Engineer: The target is a Ref family recombination enhancement nuclease from Xanthomonadaceae: MKRGRSTGNQTVEEAAWIRDVKKIGCLCCMAKGYRWDEDGPLAEAHHLLSGGIRRGHLFTVGLCAWHHRGVKAVDGWSIPMHRRKLGPSLMDGSVTFRAAFGDDESLLGWQRELVKAHRRAAA

The starting binder is a nanobody, numbered sequentially rather than by an antibody scheme: QVQLQESGGGLVQAGGSLRLSCAASGNIDSFYAMGWYRQAPGKEREFVAAIMGNGLTLYADSVKGRFTISRDNAKNTVYLQMNSLKPEDTAVYYCASGLGAYWGQGTQVTVSS

Folding the sequences together gives this model.
Amino acid sequence: MKRGRSTGNQTVEEAAWIRDVKKIGCLCCMAKGYRWDEDGPLAEAHHLLSGGIRRGHLFTVGLCAWHHRGVKAVDGWSIPMHRRKLGPSLMDGSVTFRAAFGDDESLLGWQRELVKAHRRAAA
Amino acid sequence: QVQLQESGGGLVQAGGSLRLSCAASGNIDSFYAMGWYRQAPGKEREFVAAIMGNGLTLYADSVKGRFTISRDNAKNTVYLQMNSLKPEDTAVYYCASGLGAYWGQGTQVTVSS
Repeated sequence: MKRGRSTGNQTVEEAAWIRDVKKIGCLCCMAKGYRWDEDGPLAEAHHLLSGGIRRGHLFTVGLCAWHHRGVKAVDGWSIPMHRRKLGPSLMDGSVTFRAAFGDDESLLGWQRELVKAHRRAAA
Repeated sequence: QVQLQESGGGLVQAGGSLRLSCAASGNIDSFYAMGWYRQAPGKEREFVAAIMGNGLTLYADSVKGRFTISRDNAKNTVYLQMNSLKPEDTAVYYCASGLGAYWGQGTQVTVSS
């Protein structure tokens, strides 16, 4: 029986990145001025694509269930209320989403600065 | 639907200061996150500073401690106070809104040695 088979391709840095992205919260909610306390929607890691292929774990941004998957993320809000207050989701289409929030490189740039700030506050 | 107008650029000696302004008009809801980027000749555009809708400020390492971003919500205007300017800060400075969905036309900052 072989021992020591790798269980995944995530490095220590990649795991820390994903953890920090989720801890920081939804980038688009923050951009909309929403401050999520303990009861706010959790962020999910959204993997950015190039040519339809995932770019890797360091190319992820934190999005809540609404922005990421177009599903209800805030208790008591209808889907139209999510769209009105939080802007479009990715499921509303990439053109619509980019018009509200910017392209993948812009989002990734902001995410990188947020992670830097988060890590400094923890140090 | 959002228009961004930068101002305050110019020529300044090394060690000097400038304050850039970015006035925004149009749909206030797209106005929550504002940022400054810069592009020097022959280089890629780089992040400088940002202020998020929740009030968090962010700075590139190259400008931290020297530049300060702030906003005046009553005027829908974001400012970049640039102190201790270096020749390396010479660039066209762009204001961006909505995490980069909208961009101004840019304002030139030139720092002479």

Where do they meet?

Analyst: Every structure and binding outcome here comes from computation, not experiment. The site is mostly helical. Binder A33, A50, M52 and L99 gather around target W110, which also hydrogen-bonds to framework Y37. CDR1 and CDR2 meet target M30, A31 and K32, while CDR3 reaches target A99 and F101. Framework F47 rests on target E113, and framework D61 forms a salt bridge with target R120.

Engineer: Is binding enhanced by N54T?

Analyst: Yes, it is predicted to be enhanced. In CDR2, the asparagine only grazes target M30, G33, Y34 and R35. Threonine packs against them and adds a backbone-to-backbone hydrogen bond with M30. Its branched side chain may steady the loop in a suitable shape. This design becomes the running best.

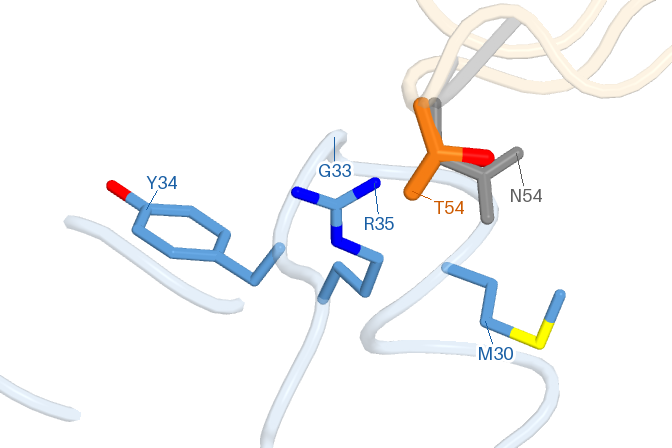
N54T beside target M30, G33, Y34 and R35, with the old side chain gray, the new one orange and target residues blue. These views use one predicted model apiece and draw its polar contacts as dashes; the text counts only contacts that most of the models share.

Engineer: Does Y32T improve binding?

Analyst: No, it makes predicted binding worse. The CDR1 tyrosine lies against target K32, whereas threonine merely brushes target A31. Binder L99 also loses target C28. Threonine is probably too short to replace a ring resting along a lysine, so Y32 stays.

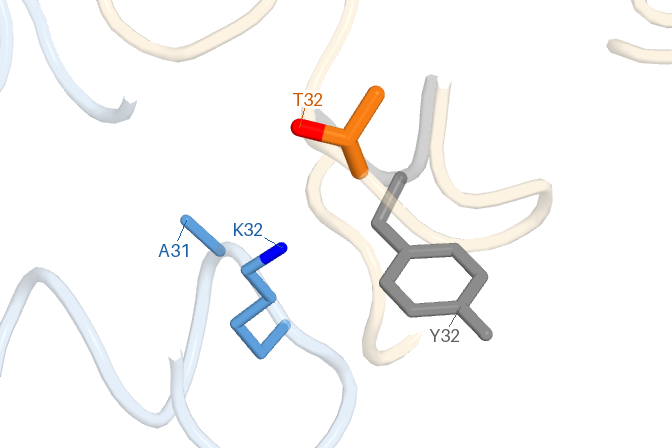
Y32T with target A31 and K32.

Engineer: Does A50I+Y59I tend to improve or spoil binding?

Analyst: It spoils predicted binding badly. In CDR2, A50 sits against target W110 and Y59 hardly reaches target E113. The variant cannot be placed confidently on the target. Crowding at the tryptophan is plausible, but this design cannot separate the two substitutions, and neither is kept.

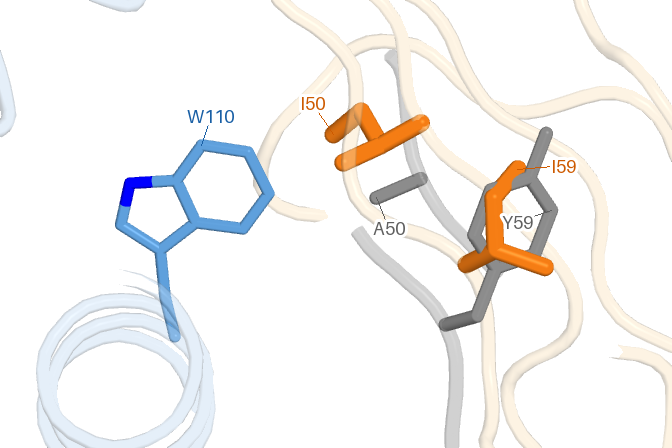
A50I+Y59I with target W110.

Engineer: Is binding enhanced by A33I?

Analyst: No, it is predicted to be greatly diminished. This CDR1 alanine fits against target A31 and W110, its backbone hydrogen-bonded to that of A31. With isoleucine, no reliable arrangement emerges. Such a close approach probably leaves room for little more than a methyl group.

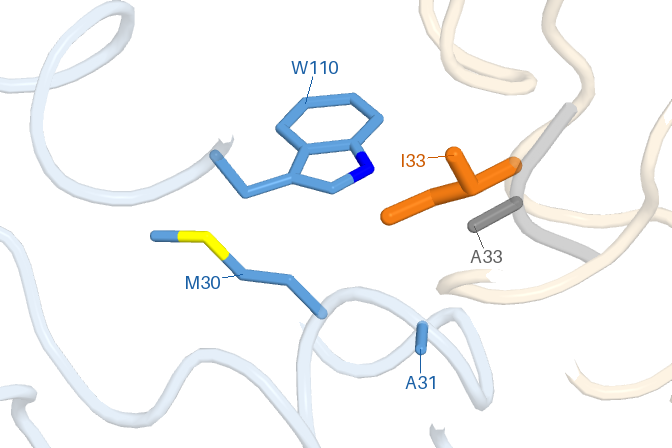
A33I with target M30, A31 and W110.

Engineer: Does L58Y improve binding?

Analyst: No, modelled binding is far worse. The CDR2 leucine contacts target E113 and L114. Tyrosine keeps L114 but trades E113 for target A117, and the hydrogen bond from binder Y37 to target W110 disappears. The longer ring may nudge the binder out of position.

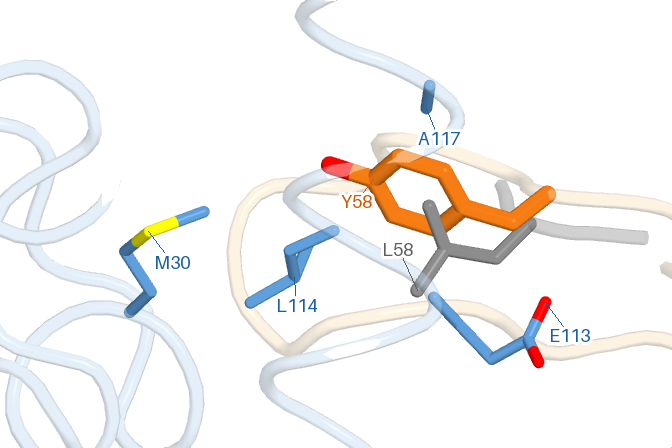
L58Y with target M30, E113, L114 and A117.

Engineer: Is L99F likely to improve or spoil binding?

Analyst: It is expected to spoil it. From CDR3, leucine fills a hydrophobic patch of target L27, C28, A31, F101, L107 and W110. Phenylalanine keeps all but C28, adds packing with target S106, and makes backbone hydrogen bonds to F101 and S106. Binder M52 also gains target L114. These contacts do not explain the decline, and added contacts alone are evidently a poor guide. L99 stays.

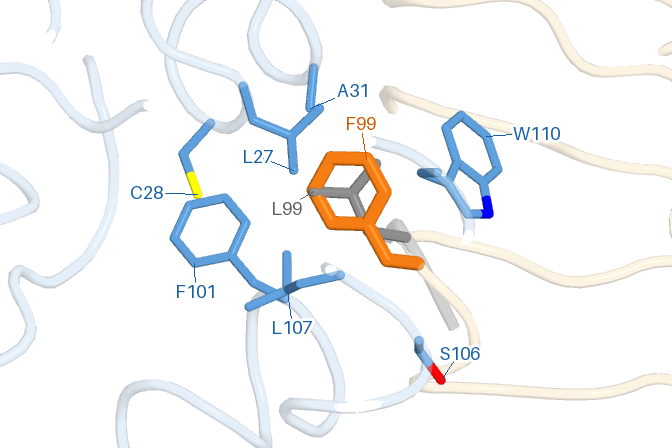
L99F with target L27, C28, A31, F101, S106, L107 and W110.

Engineer: Is binding enhanced by G53Y?

Analyst: No, computed binding is sharply diminished. The CDR2 glycine hydrogen-bonds through its backbone to the backbones of target M30 and A31, while the tyrosine variant has no dependable placement. Glycine allows tight turns and close backbone approaches, either of which a large ring could obstruct.

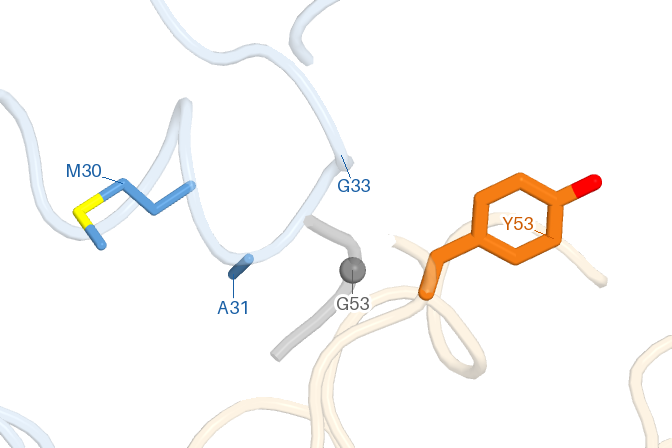
G53Y laid onto the earlier design's pose, with target M30, A31 and G33.

Engineer: Does A50L improve binding?

Analyst: No, it makes predicted binding much worse. Alanine's contact with target W110 gives way to a complex too uncertain to interpret. Here position 50 changes alone, which suggests that extra bulk beside the tryptophan is harmful even when it is hydrophobic.

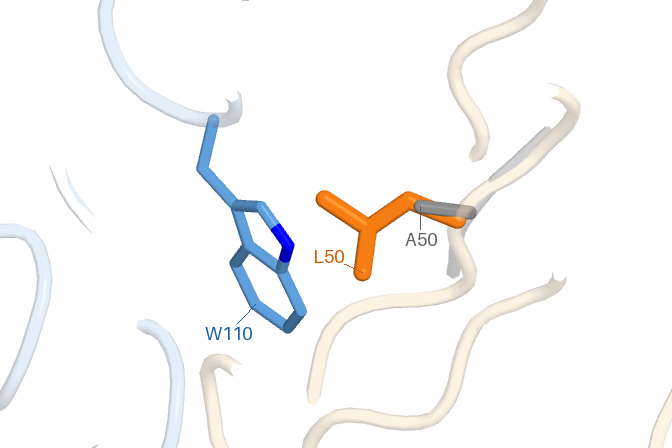
A50L with target W110.

Engineer: Does M52I tend to improve or spoil binding?

Analyst: It spoils modelled binding severely. The CDR2 methionine touches target M30, A31 and W110, and isoleucine loses A31. Binder G53 and T54 also lose their backbone hydrogen bonds to target M30, and T54 no longer packs there. Replacing a flexible chain with one branched near the backbone probably displaces this stretch of the loop.

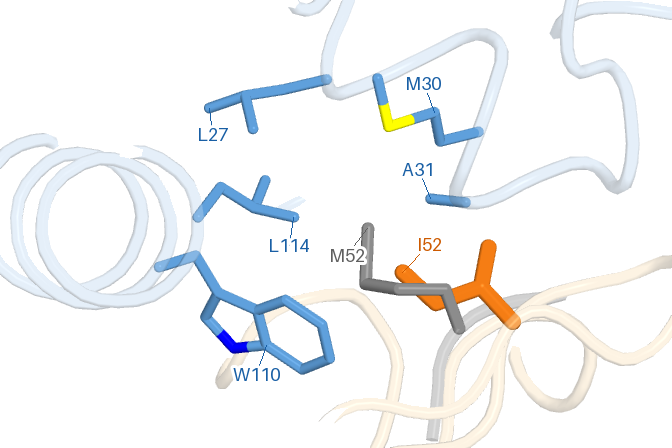
M52I with target L27, M30, A31, W110 and L114.

Engineer: Is binding enhanced by L58F?

Analyst: No, it is predicted to be much diminished. Leucine rests on target E113 and L114, but the phenylalanine variant finds no convincing fit. Since tyrosine also fares badly, its hydroxyl is unlikely to be the whole problem, and leucine's shape seems to matter.

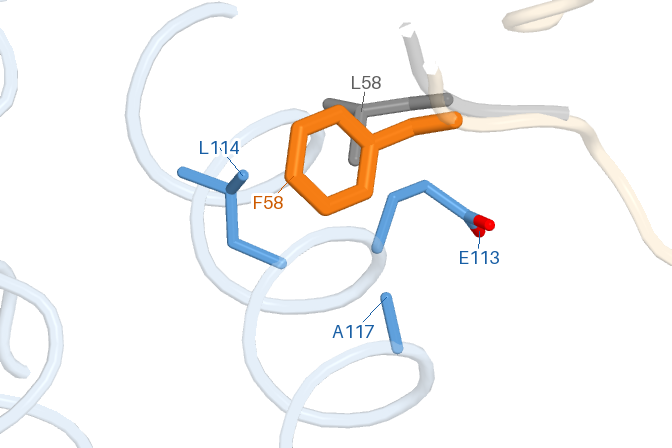
L58F with target E113, L114 and A117.

Engineer: Does G53T improve binding?

Analyst: No, expected binding is far worse. Glycine bonds to the backbone of target M30 and A31, whereas threonine leaves the binder's position unresolved. A modest side chain does poorly just as a large one does, so this spot probably needs glycine. The running best still carries only N54T.

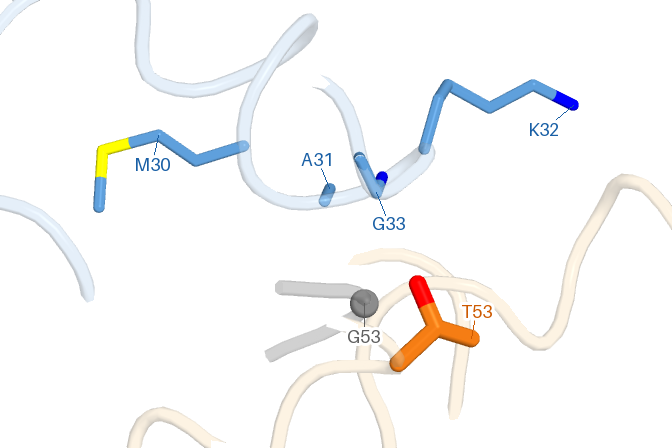
G53T laid onto the earlier design's pose, with target M30, A31, K32 and G33.

Engineer: Would M34V improve or spoil binding?

Analyst: It is predicted to improve it. Both side chains at this CDR1 position only skim target W110, and the differences lie elsewhere. Binder Y32 gains packing with target A31 and F101, and binder L99 gains a backbone hydrogen bond to target S106. Meanwhile, binder A33 loses its backbone bond to target A31, and L99 loses target C28. Valine may act indirectly, by adjusting how the loops sit. M34V joins N54T in the running best.

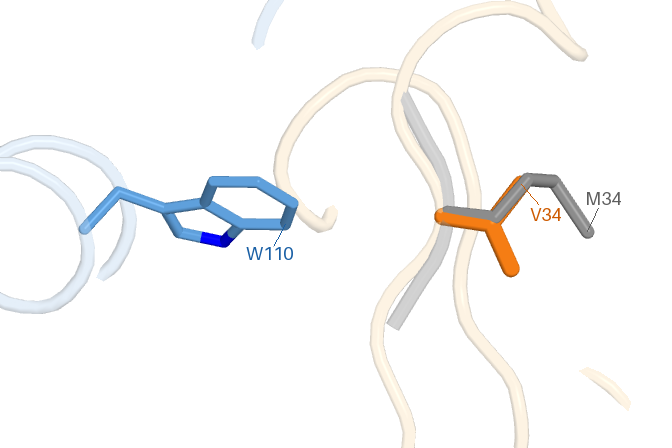
M34V with target W110.

Engineer: Is binding enhanced by L58K?

Analyst: No, modelled binding is heavily diminished. Leucine's packing against target E113 and L114 is replaced by no trustworthy arrangement. Lysine could in principle pair with the glutamate, but this result and those for the rings suggest that the site prefers a compact aliphatic side chain.

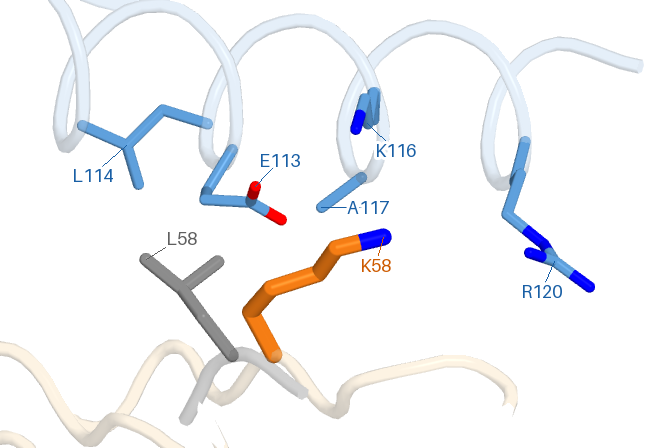
L58K with target E113, L114, K116, A117 and R120.

Engineer: Does D29N improve binding?

Analyst: No, the prediction is roughly neutral. In CDR1, aspartate and asparagine alike make only glancing contact with target K32. The negative charge apparently contributes little despite the nearby lysine, and the running best keeps D29.

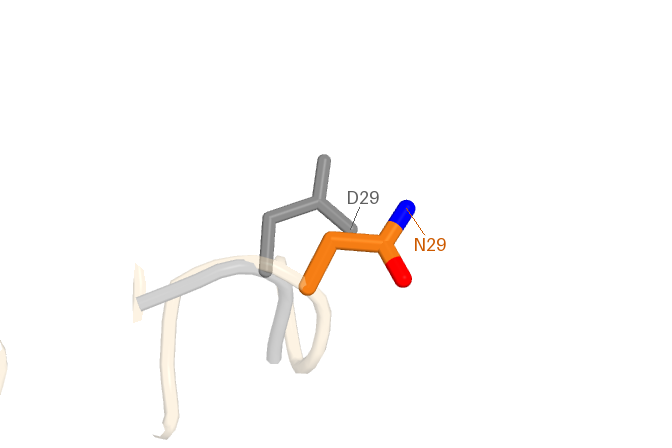
D29N, with no target residue close enough to be drawn.

Engineer: Does Y32H+G98R tend to improve or spoil binding?

Analyst: It spoils computed binding by a wide margin. Binder Y32 now lies against target A31, K32 and F101 and hydrogen-bonds to the backbone of target A100. G98, in CDR3, lightly touches target A100, F101 and G102. The variant cannot be positioned reliably. Histidine may lack tyrosine's reach, or arginine may crowd the interface, but the effects cannot be separated.

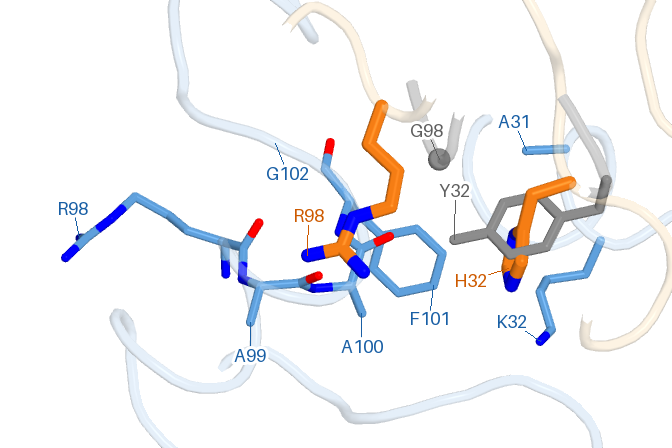
Y32H+G98R laid onto the earlier design's pose, with target A31, K32 and R98 through G102.

Engineer: Is binding enhanced by A33L?

Analyst: No, it is expected to be greatly diminished. Leucine retains alanine's contacts with target A31 and W110, and binder L99 regains target C28. However, binder Y32 loses its packing with target A31 and F101 and its hydrogen bond to target A100. As with isoleucine, bulk seems to be the trouble, here apparently at a neighbor's expense.

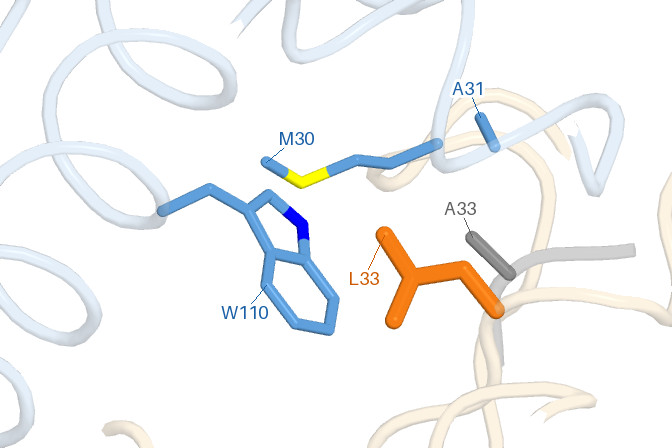
A33L with target M30, A31 and W110.

Engineer: Does S30G+G98A improve binding?

Analyst: Yes, predicted binding improves. Position 30 in CDR1 makes no lasting target contact as serine or glycine, and binder position 98 only grazes target A100, F101 and G102 either way. The contacts do not explain the gain. Altered loop flexibility is possible, but neither substitution can be credited alone. Both enter the running best.

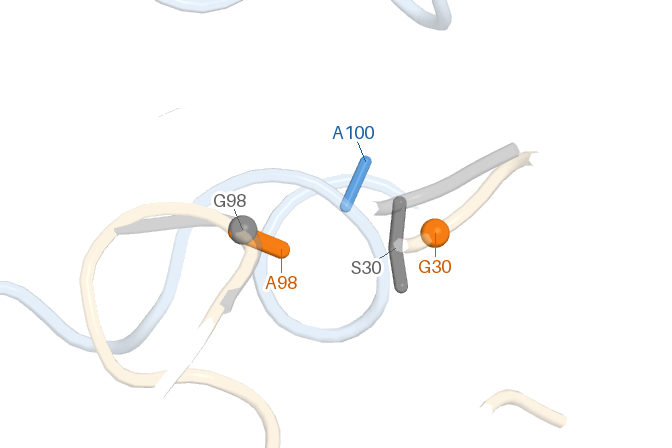
S30G+G98A with target A100.

Engineer: Which design is best overall?

Analyst: S30G+M34V+N54T+G98A, which has a confidently modelled interface and is predicted to bind far better than the start. Its sequence is: QVQLQESGGGLVQAGGSLRLSCAASGNIDGFYAVGWYRQAPGKEREFVAAIMGTGLTLYADSVKGRFTISRDNAKNTVYLQMNSLKPEDTAVYYCASALGAYWGQGTQVTVSS

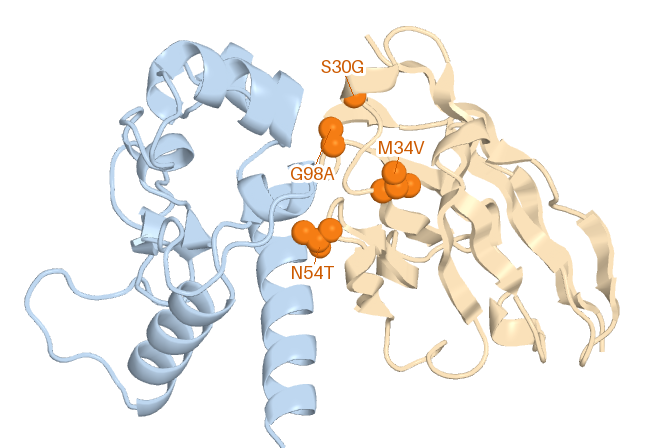
The whole final complex, with the target pale blue, the binder pale orange and side chains that differ from the start as orange spheres.

Engineer: What does this target want from a binder?

Analyst: The predictions favor a close hydrophobic fit around target A31 and W110, with small alanines at binder positions 33 and 50, flexible methionine at 52 and leucine at 99. In CDR2, they favor glycine at 53 and threonine at 54 for backbone bonding to target M30, and leucine at 58 against target E113 and L114. Tyrosine at binder position 32 spans target K32 and F101 while bonding to target A100.

The best design also retains hydrogen bonds from binder Y37 to target W110 and from binder Y102 to target A99, plus the salt bridge from binder D61 to target R120, though no substitution tests them.

The predictions disfavor bulk at binder positions 33, 50 and 53, isoleucine at 52, threonine at 32, rings at 58 or 99, and lysine at 58. They favor keeping that core intact and making modest substitutions beside it.